The starting design is a 72-residue minibinder with three helices, set against a diguanylate cyclase from the PVC group of bacteria (the sequence may cover only part of the protein).

Target sequence: MKKPRLLILTANRANRTLLEDCLTHDHEVVTAAGDDILDISFDLAILDAPTLADLKKHVEERRKSEHPGFLPFLVFLPRAHAKSASRFLGKIIDDVILTPIEPTELKARVNNLLRLRTLSLELKDRLEELHKISVTDDVSGFHNTRFLHLFLDELLAQPKAIVSLVFTDMDKFKAVVDTHGHLLGAQVLREAAETFNRHLGPEDRIVRYGGDEYVIVLPGQGKAEALEKIETLRKGLESDTFLRKEKINLQITASIGLATYPDDAKDKRELLAAADQCLFRSKAAGKNRVTVYKADGQ

Starting binder: SNEEFVFYLQQYLKILEDNPDMDDDDLDFLLQFVGAIFGGGDEEEGERYFERLASMSREEIKEAIREELRRR

The predicted pose of the binder on its target:
Amino acid sequence: MKKPRLLILTANRANRTLLEDCLTHDHEVVTAAGDDILDISFDLAILDAPTLADLKKHVEERRKSEHPGFLPFLVFLPRAHAKSASRFLGKIIDDVILTPIEPTELKARVNNLLRLRTLSLELKDRLEELHKISVTDDVSGFHNTRFLHLFLDELLAQPKAIVSLVFTDMDKFKAVVDTHGHLLGAQVLREAAETFNRHLGPEDRIVRYGGDEYVIVLPGQGKAEALEKIETLRKGLESDTFLRKEKINLQITASIGLATYPDDAKDKRELLAAADQCLFRSKAAGKNRVTVYKADGQ
Amino acid sequence: SNEEFVFYLQQYLKILEDNPDMDDDDLDFLLQFVGAIFGGGDEEEGERYFERLASMSREEIKEAIREELRRR
């Protein structure tokens, strides 16, 4: 396990030497120029009062950049200034040591702050893992419905946004599950998603919306461009053979609905509804087809 | 100690000399430390000195620090 990294920034050489002598056994002491606190890696900074006064904005900026992680700053002050320190504690600094420095107190306060640092980094990592879980589908490994809504909100907030939205439904998928069971049904969904993904560009997103439904988001693509891409995708799915390793050699098709923002909808809710309506029309018209939204009977 | 306060005042003076464009928030932050030294650790005196220093021009502040250094 790596030793914690301590940044010691003090104007007084004697105090720097004292801090290093007390702390270097259990910690890696790093040295730097004052403004380097924006760039270098450390787990705790120890400053004297003049250095804090000089670097106030750098300290504030570095603390903000670590959020939600906690990066502790410890300041040592003359004992006569203890009451003055109360104004800064909890705002720009996290603890204070009064001079003359007592080594047992120094080590105790350093270790307590480093423990809080470690806990904050563990919490940050767990939040990132929960976010990943909340936006990915557990069957296909593609994005889930939560991602779809967040991504659409982001895209539609851009000025002059153009977004095509595609609802897909695997034709007769219940029969696949009834005949081959749930495990092979899940495999068909994974294989279909791979087929969809081969026809999508790097900024396009495919989302598993439900059991056998996928939503495809086509940023910056108008109705005509989106239709051409989605027809190619539909034909690719139709021509693919599924469960080849299992020697079942299954064919499956999809019914597809397409709508485009801003042409067909004023907001996310209307865009989703328009594409879903088109999907229903594709199913009603005999499946294995794309229906494009036409607001004025076109 | 007096030696420690002399060192700190020298550092605060250097910061003021090196940063003529320091904004008012940063200046007020520094002046709280300076005022505390002028007040000898007494909270009420430190606040009174801070208010005096904050009303001064930057050149007046630097001269006040130089005078305090000469006294010590």

Every structure here is computed, and every verdict on binding is a prediction drawn from a modeled interface, with nothing measured.

The binder's first helix lays E4, F5, F7, Y8, Q11, Y12 and I15 across the target's A11, N12, P50, D54, P78 and T99. Its second helix brings F29 and F33 against a largely nonpolar patch around the target's F88. Toward the edges, the binder's D23, D26 and E47 form salt bridges with the target's K56, K57 and R87. Each step is compared with the parent sequence, meaning the best design up to that point.

**Step 1: Y8W/E47G**

Q: Could you tell me whether Y8W/E47G improves this binder's affinity for the target?

A: No, predicted affinity drops sharply. In the parent, Y8 on helix 1 rests against the target's P50 and P78, while E47 on helix 3 pairs with the target's R87. The variant cannot be placed reliably, so its contacts are unknown. Tryptophan may be too bulky beside the prolines, and glycine both removes the charge and tends to loosen a helix. Either could be responsible.

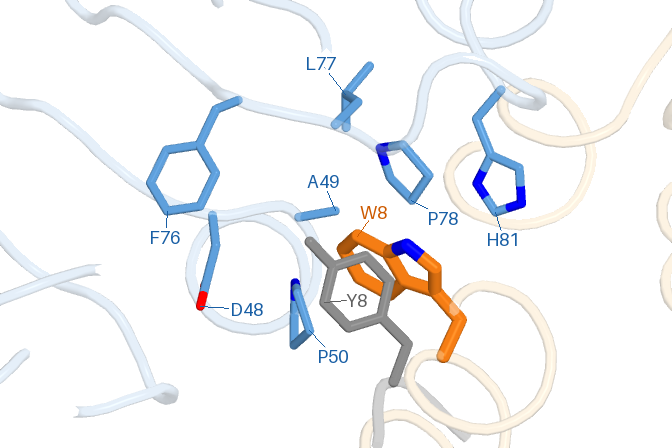
Y8W, laid onto the parent's pose near the target's P50 and P78, with the old side chain in gray, the new one in orange and target residues in blue. In every panel, a dashed line is a polar contact in that particular model; the text counts only contacts that most of the models share.

**Step 2: Y8F/D23L**

Q: Does Y8F/D23L cost us anything in binding?

A: Yes, some predicted binding is lost. Phenylalanine keeps the ring that meets the target's prolines and drops only the hydroxyl. Leucine replaces a loop aspartate that paired with the target's K57, putting a greasy group where a charge had a partner. With no trustworthy pose for the variant, we cannot tell which matters more.

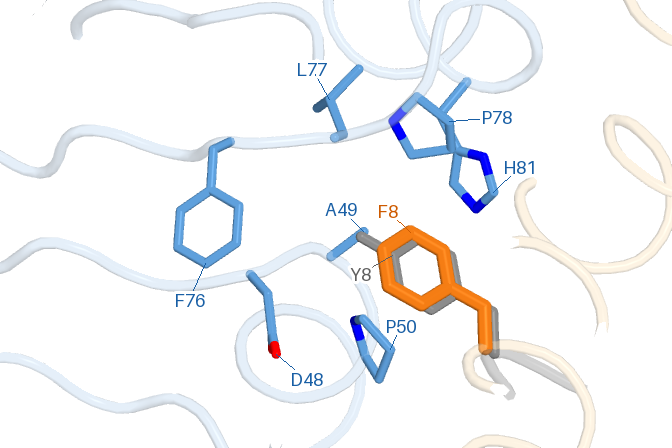
Y8F beside the target's A49, P50 and P78.

**Step 3: F5M/F29Y**

Q: Following F5M/F29Y, how does the binder compare with the parent sequence?

A: It is predicted to bind worse. The binder's F5 leans on the target's P78, and F29 on helix 2 nestles among the target's L52, A53, K56, F88 and I92. The variant's placement is uncertain, but a hydroxyl could be awkward in that mostly oily pocket. Methionine also trades the rigid ring at position 5 for a flexible chain.

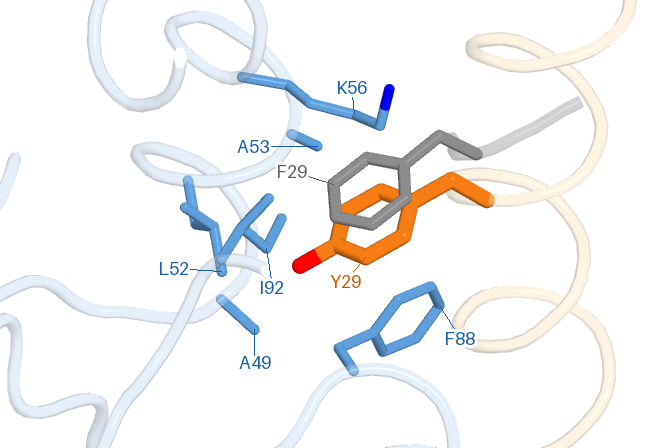
F29Y among the target's L52, A53, K56, F88 and I92.

**Step 4: Y8I/F29M**

Q: What's the likely effect of Y8I/F29M?

A: Likely a large loss in binding. Two aromatic rings go at once, one from the target's prolines and one from the pocket beside its F88, and the model finds no convincing arrangement. Both replacements are hydrophobic, which suggests that greasiness alone is not enough at one or both sites.

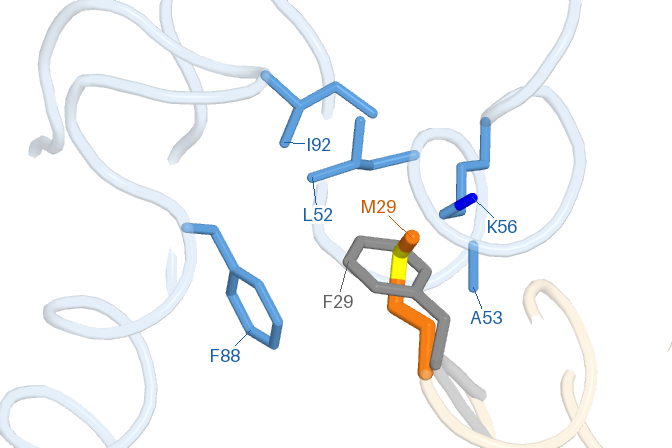
F29M, laid onto the parent's pose near the target's L52, F88 and I92.

**Step 5: F29K/F33L**

Q: True or false: with F29K/F33L, the binder no longer binds as well as the parent sequence.

A: True, it is predicted to bind far less well. The binder's F29 and F33 sit a turn apart and share the target's F88, with F33 also reaching its A49. No dependable pose emerges. Lysine would bring a positive charge into a nonpolar pocket next to the target's K56, and leucine would cover less surface than the ring it replaces.

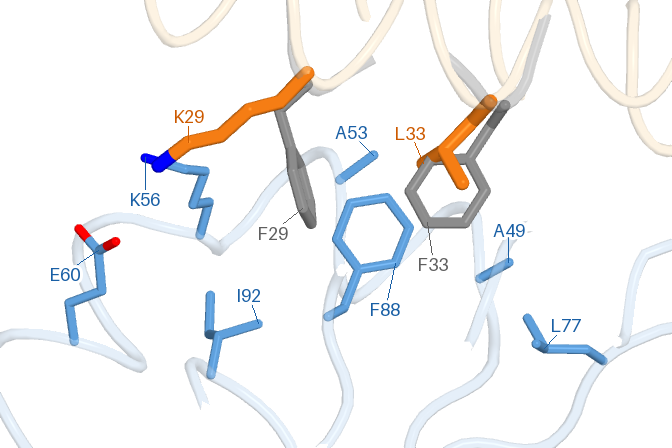
F29K/F33L, laid onto the parent's pose near the target's A49, K56, F88 and I92.

**Step 6: Y8V/I15V**

Q: Does Y8V/I15V improve affinity for the target?

A: No, computed affinity falls. Both changes shorten side chains on helix 1, where Y8 meets the target's prolines and I15 lies against its D54. The new contacts cannot be read with confidence. Valine has less reach and is a poorer helix former than isoleucine, so looser packing or a less stable helix could contribute.

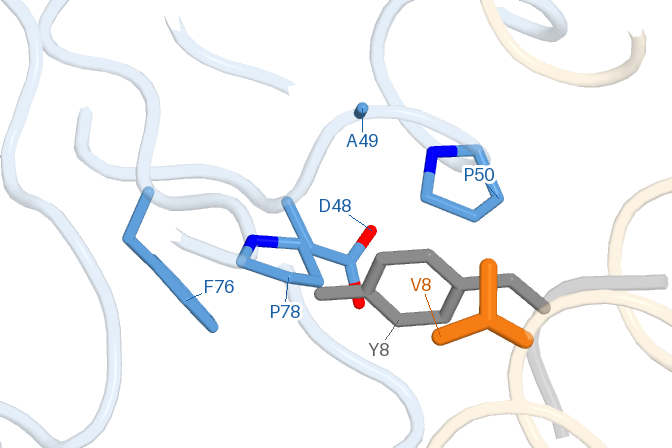
Y8V near the target's P50 and P78.

**Step 7: Y8N/D42S**

Q: Is there a binding cost to Y8N/D42S?

A: No, it gains predicted binding, and both changes carry forward into the new parent sequence. The binder's N8 stays against the target's P50 but lets go of P78. Position 42, in a loop, has no lasting contact before or after.

Elsewhere, the binder's E4 settles against the target's T99 and Y12 reaches its A53. The binder's Q11 leaves the target's A11, and D26 loses its salt bridge to K56. Tryptophan, phenylalanine, isoleucine and valine at position 8 all appeared in weaker variants, so a compact polar residue may let helix 1 seat better. Each came with a second change, however, and D42S could matter here too.

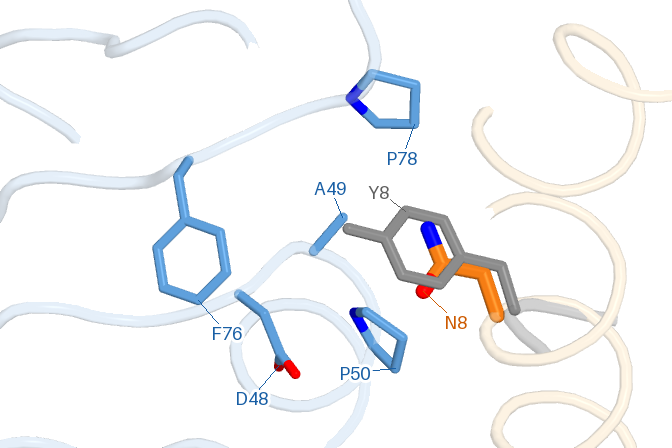
Y8N near the target's D48, P50 and P78.

**Step 8: D26S/G46M**

Q: After D26S/G46M, how does binding compare with the parent sequence?

A: It is predicted to bind comparably, and the parent stays. The binder's D26 on helix 2 had a salt bridge to the target's K57, whereas serine only grazes K56 and K57. Position 46 on helix 3 goes from no regular contact to brushing the target's S84 and R87, and the binder's F33 picks up the target's L77. Either the salt bridge is worth little or these small additions offset it.

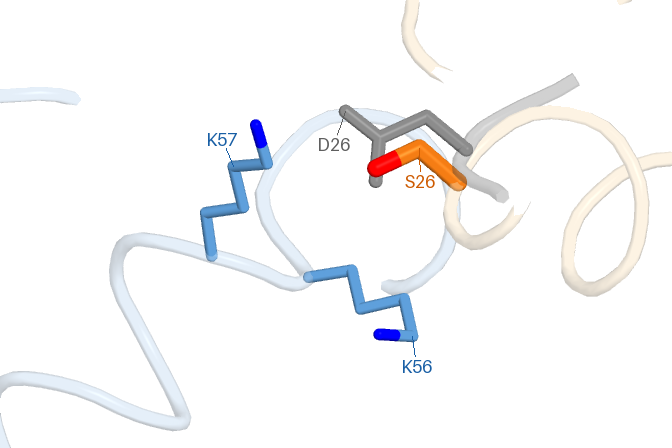
D26S beside the target's K56 and K57.

**Step 9: F7L/L30A**

Q: What should we expect from F7L/L30A?

A: Likely a steep loss in binding. The binder's F7 covers A11 and N12 in a target loop, and its L30 touches the target's A53. The variant has no reliable placement. Both replacements are smaller, so they may leave gaps under both contact helices at once.

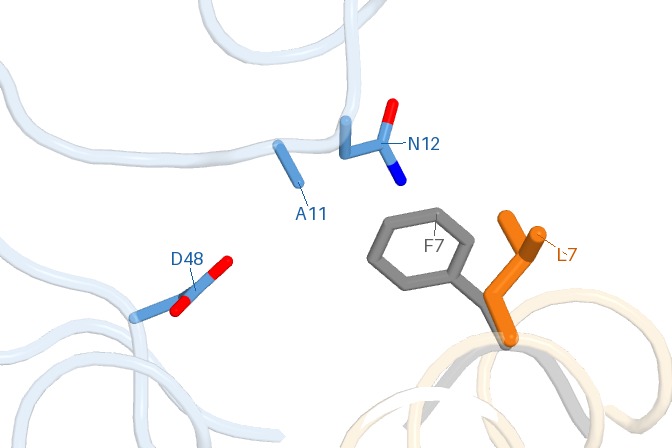
F7L near the target's A11, N12 and D48.

**Step 10: F5D/F33W**

Q: True or false: F5D/F33W leaves the binder weaker than the parent sequence.

A: False; it is predicted to bind better, and both changes are kept. The binder's F5 lay against the target's P78, A80 and H81, while D5 makes a hydrogen bond to H81. At binder position 33, tryptophan keeps the target's A49 and F88, gives up A53, and extends to S84, A85 and I93.

The binder also regains the salt bridge from D26 to the target's K56 and adds a hydrogen bond from Q32 to its R87, while A36 loses touch with its H81. The larger ring seems to fill available room and the aspartate finds a polar partner, but neither can claim the gain alone.

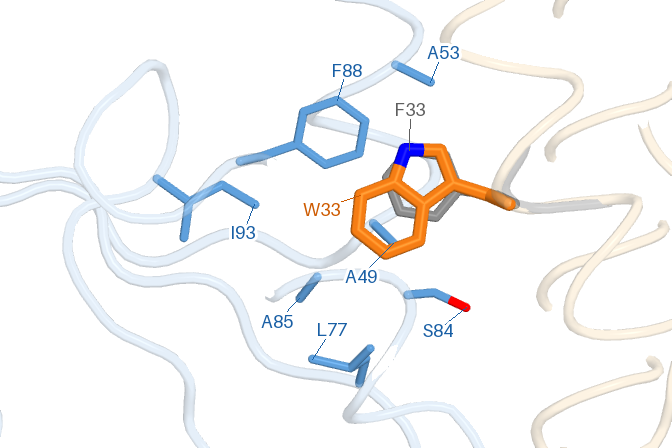
F33W among the target's A49, S84, A85, F88 and I93.

**Step 11: E4D/F7K**

Q: Can you tell me whether E4D/F7K raises affinity?

A: No, modeled affinity drops a long way. The binder's E4 lay along the target's P78 and T99 and hydrogen-bonded to T99. Aspartate, one carbon shorter, only skims the target's N12. Lysine at position 7 also just skims N12, where the ring had covered both A11 and N12. The start of helix 1 appears to lose its hold, and a new backbone hydrogen bond between the binder's A36 and the target's H81 does not make up for it.

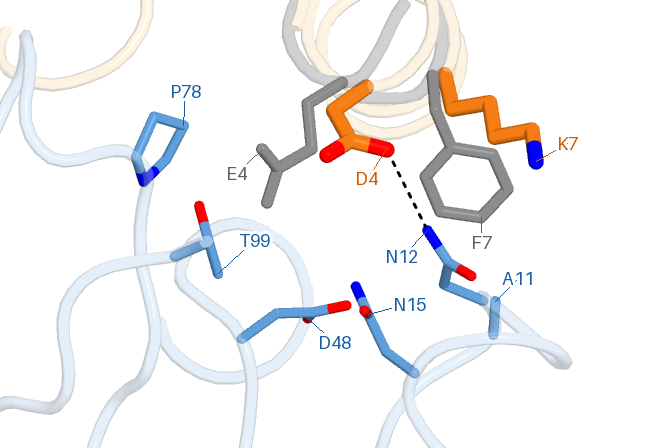
E4D/F7K near the target's A11, N12, P78 and T99.

**Step 12: E4D/I15F**

Q: Do we give up any binding with E4D/I15F?

A: Yes, a great deal of predicted binding is lost, and the pose becomes uncertain. The binder's I15 fitted against the target's P50 and D54, where a phenyl ring might crowd. E4D has now appeared in two heavy losses, which suggests that glutamate's reach to the target's T99 matters, although it is never tested alone.

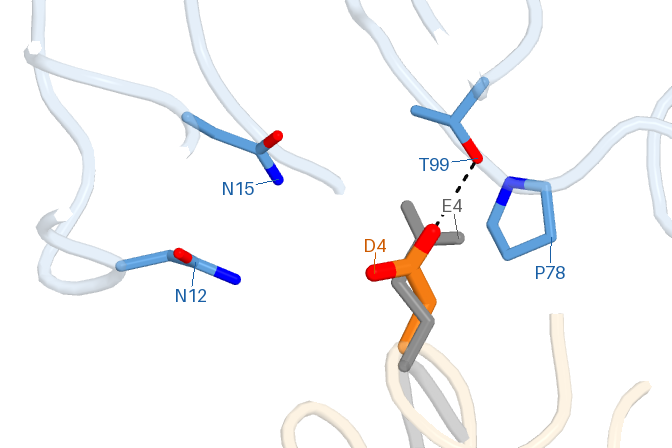
E4D near the target's N12, P78 and T99.

**Step 13: D26S/Q32H**

Q: With D26S/Q32H, how does the binder measure up to the parent sequence?

A: It is predicted to bind better, and this pair carries forward. Serine at binder position 26 gives up salt bridges to the target's K56 and K57, keeping only a faint touch. On the same helix, Q32 had hydrogen-bonded to the target's R87. Histidine instead bonds to the backbone of the target's S84 and lies against R87 and F88.

A polar ring suits a spot offering both a backbone partner and a surface to rest on. Since D26S brought no gain in step 8, histidine is the likelier contributor, though the parent and the accompanying change differed there.

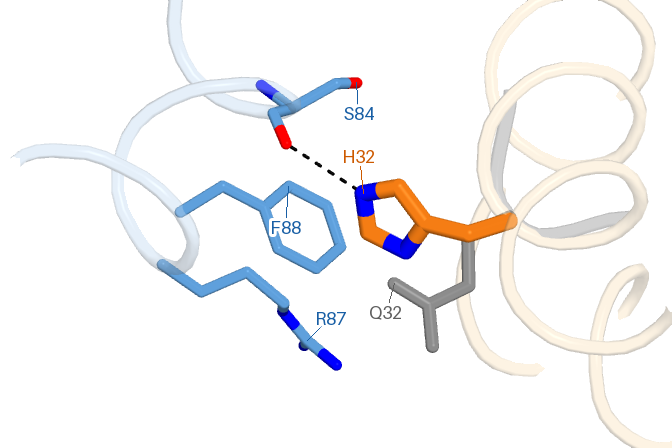
Q32H beside the target's S84, R87 and F88.

**Step 14: H32I/G41T**

Q: What is H32I/G41T likely to do?

A: Likely reduce binding. Isoleucine keeps contact with the target's F88 but loses R87 and cannot hydrogen-bond to S84. In the binder's loop, G41 brushed the target's A80 and H81, and threonine brushes only A80. The binder's E47 also loses its salt bridge to the target's R87.

New contacts from the binder's W33, A36 and E43 to the target's L77, H81 and K83, respectively, do not compensate. This fits a need for polarity at position 32, though replacing a flexible loop glycine may also hurt.

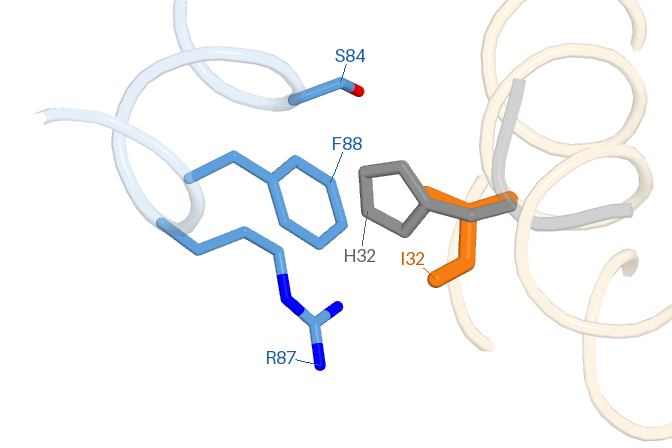
H32I beside the target's S84, R87 and F88.

**Step 15: D23E/S26E**

Q: True or false: with D23E/S26E, the binder falls behind the parent sequence.

A: False; it is predicted to bind about as well, and the parent stays. The binder's D23 scarcely reached the target's K57, while the longer E23 forms a salt bridge with it. E26 rests against the same lysine, and the binder's D25 pairs with the target's K56. These charges probably remain exposed to water, where pairing them earns little.

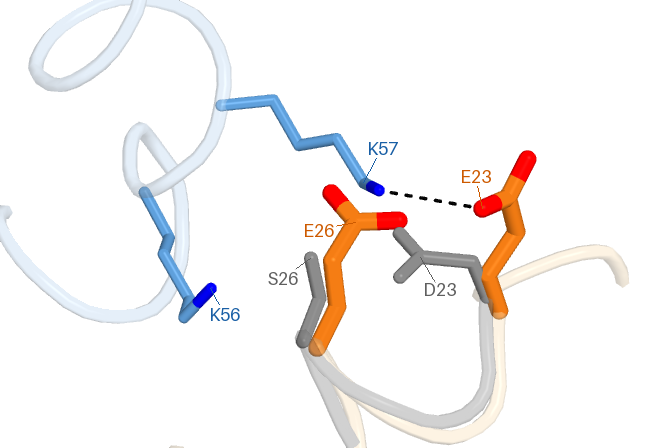
D23E/S26E beside the target's K56 and K57.

The best design overall comes from step 13 and carries F5D/Y8N/D26S/Q32H/F33W/D42S. It is predicted to bind far better than the starting design, with a confidently modeled interface.

Final binder: SNEEDVFNLQQYLKILEDNPDMDDDSLDFLLHWVGAIFGGGSEEEGERYFERLASMSREEIKEAIREELRRR

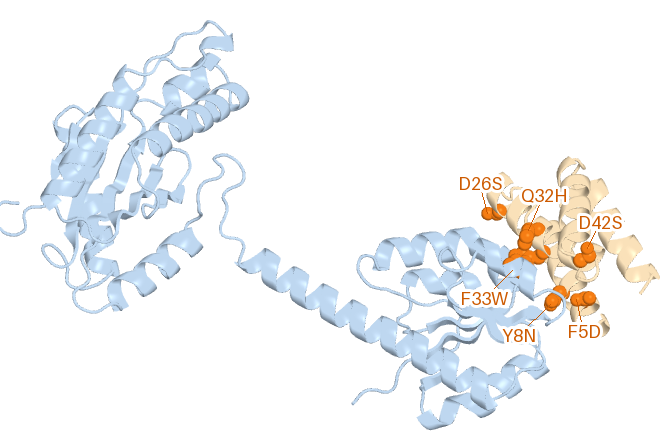
The whole final complex, with the target in pale blue, the binder in pale orange and side chains that differ from the start as orange spheres.

So what does this target want? Since all the changes came in pairs, preferences at single positions are inferences.

On helix 2, the predictions favor aromatic side chains around the target's F88: phenylalanine at binder position 29 and tryptophan at 33, with L30 supporting them against the target's A53. Position 32 appears to suit histidine, which can both lie against the target's R87 and F88 and hydrogen-bond to its S84 backbone.

On helix 1, they favor a glutamate at 4 long enough to reach the target's T99, a phenylalanine at 7 over its A11 and N12, and an isoleucine at 15 against its P50 and D54. Compact polar residues do well in the best design at 5, facing the target's H81, and at 8, facing its P50.

The predictions argue against shrinking the side chains at binder positions 4, 7 and 30, replacing F29, or putting purely nonpolar residues at 8 or 32. The binder's E47 seems worth keeping opposite the target's R87, while extra salt bridges to the target's K56 and K57 bring no clear predicted benefit.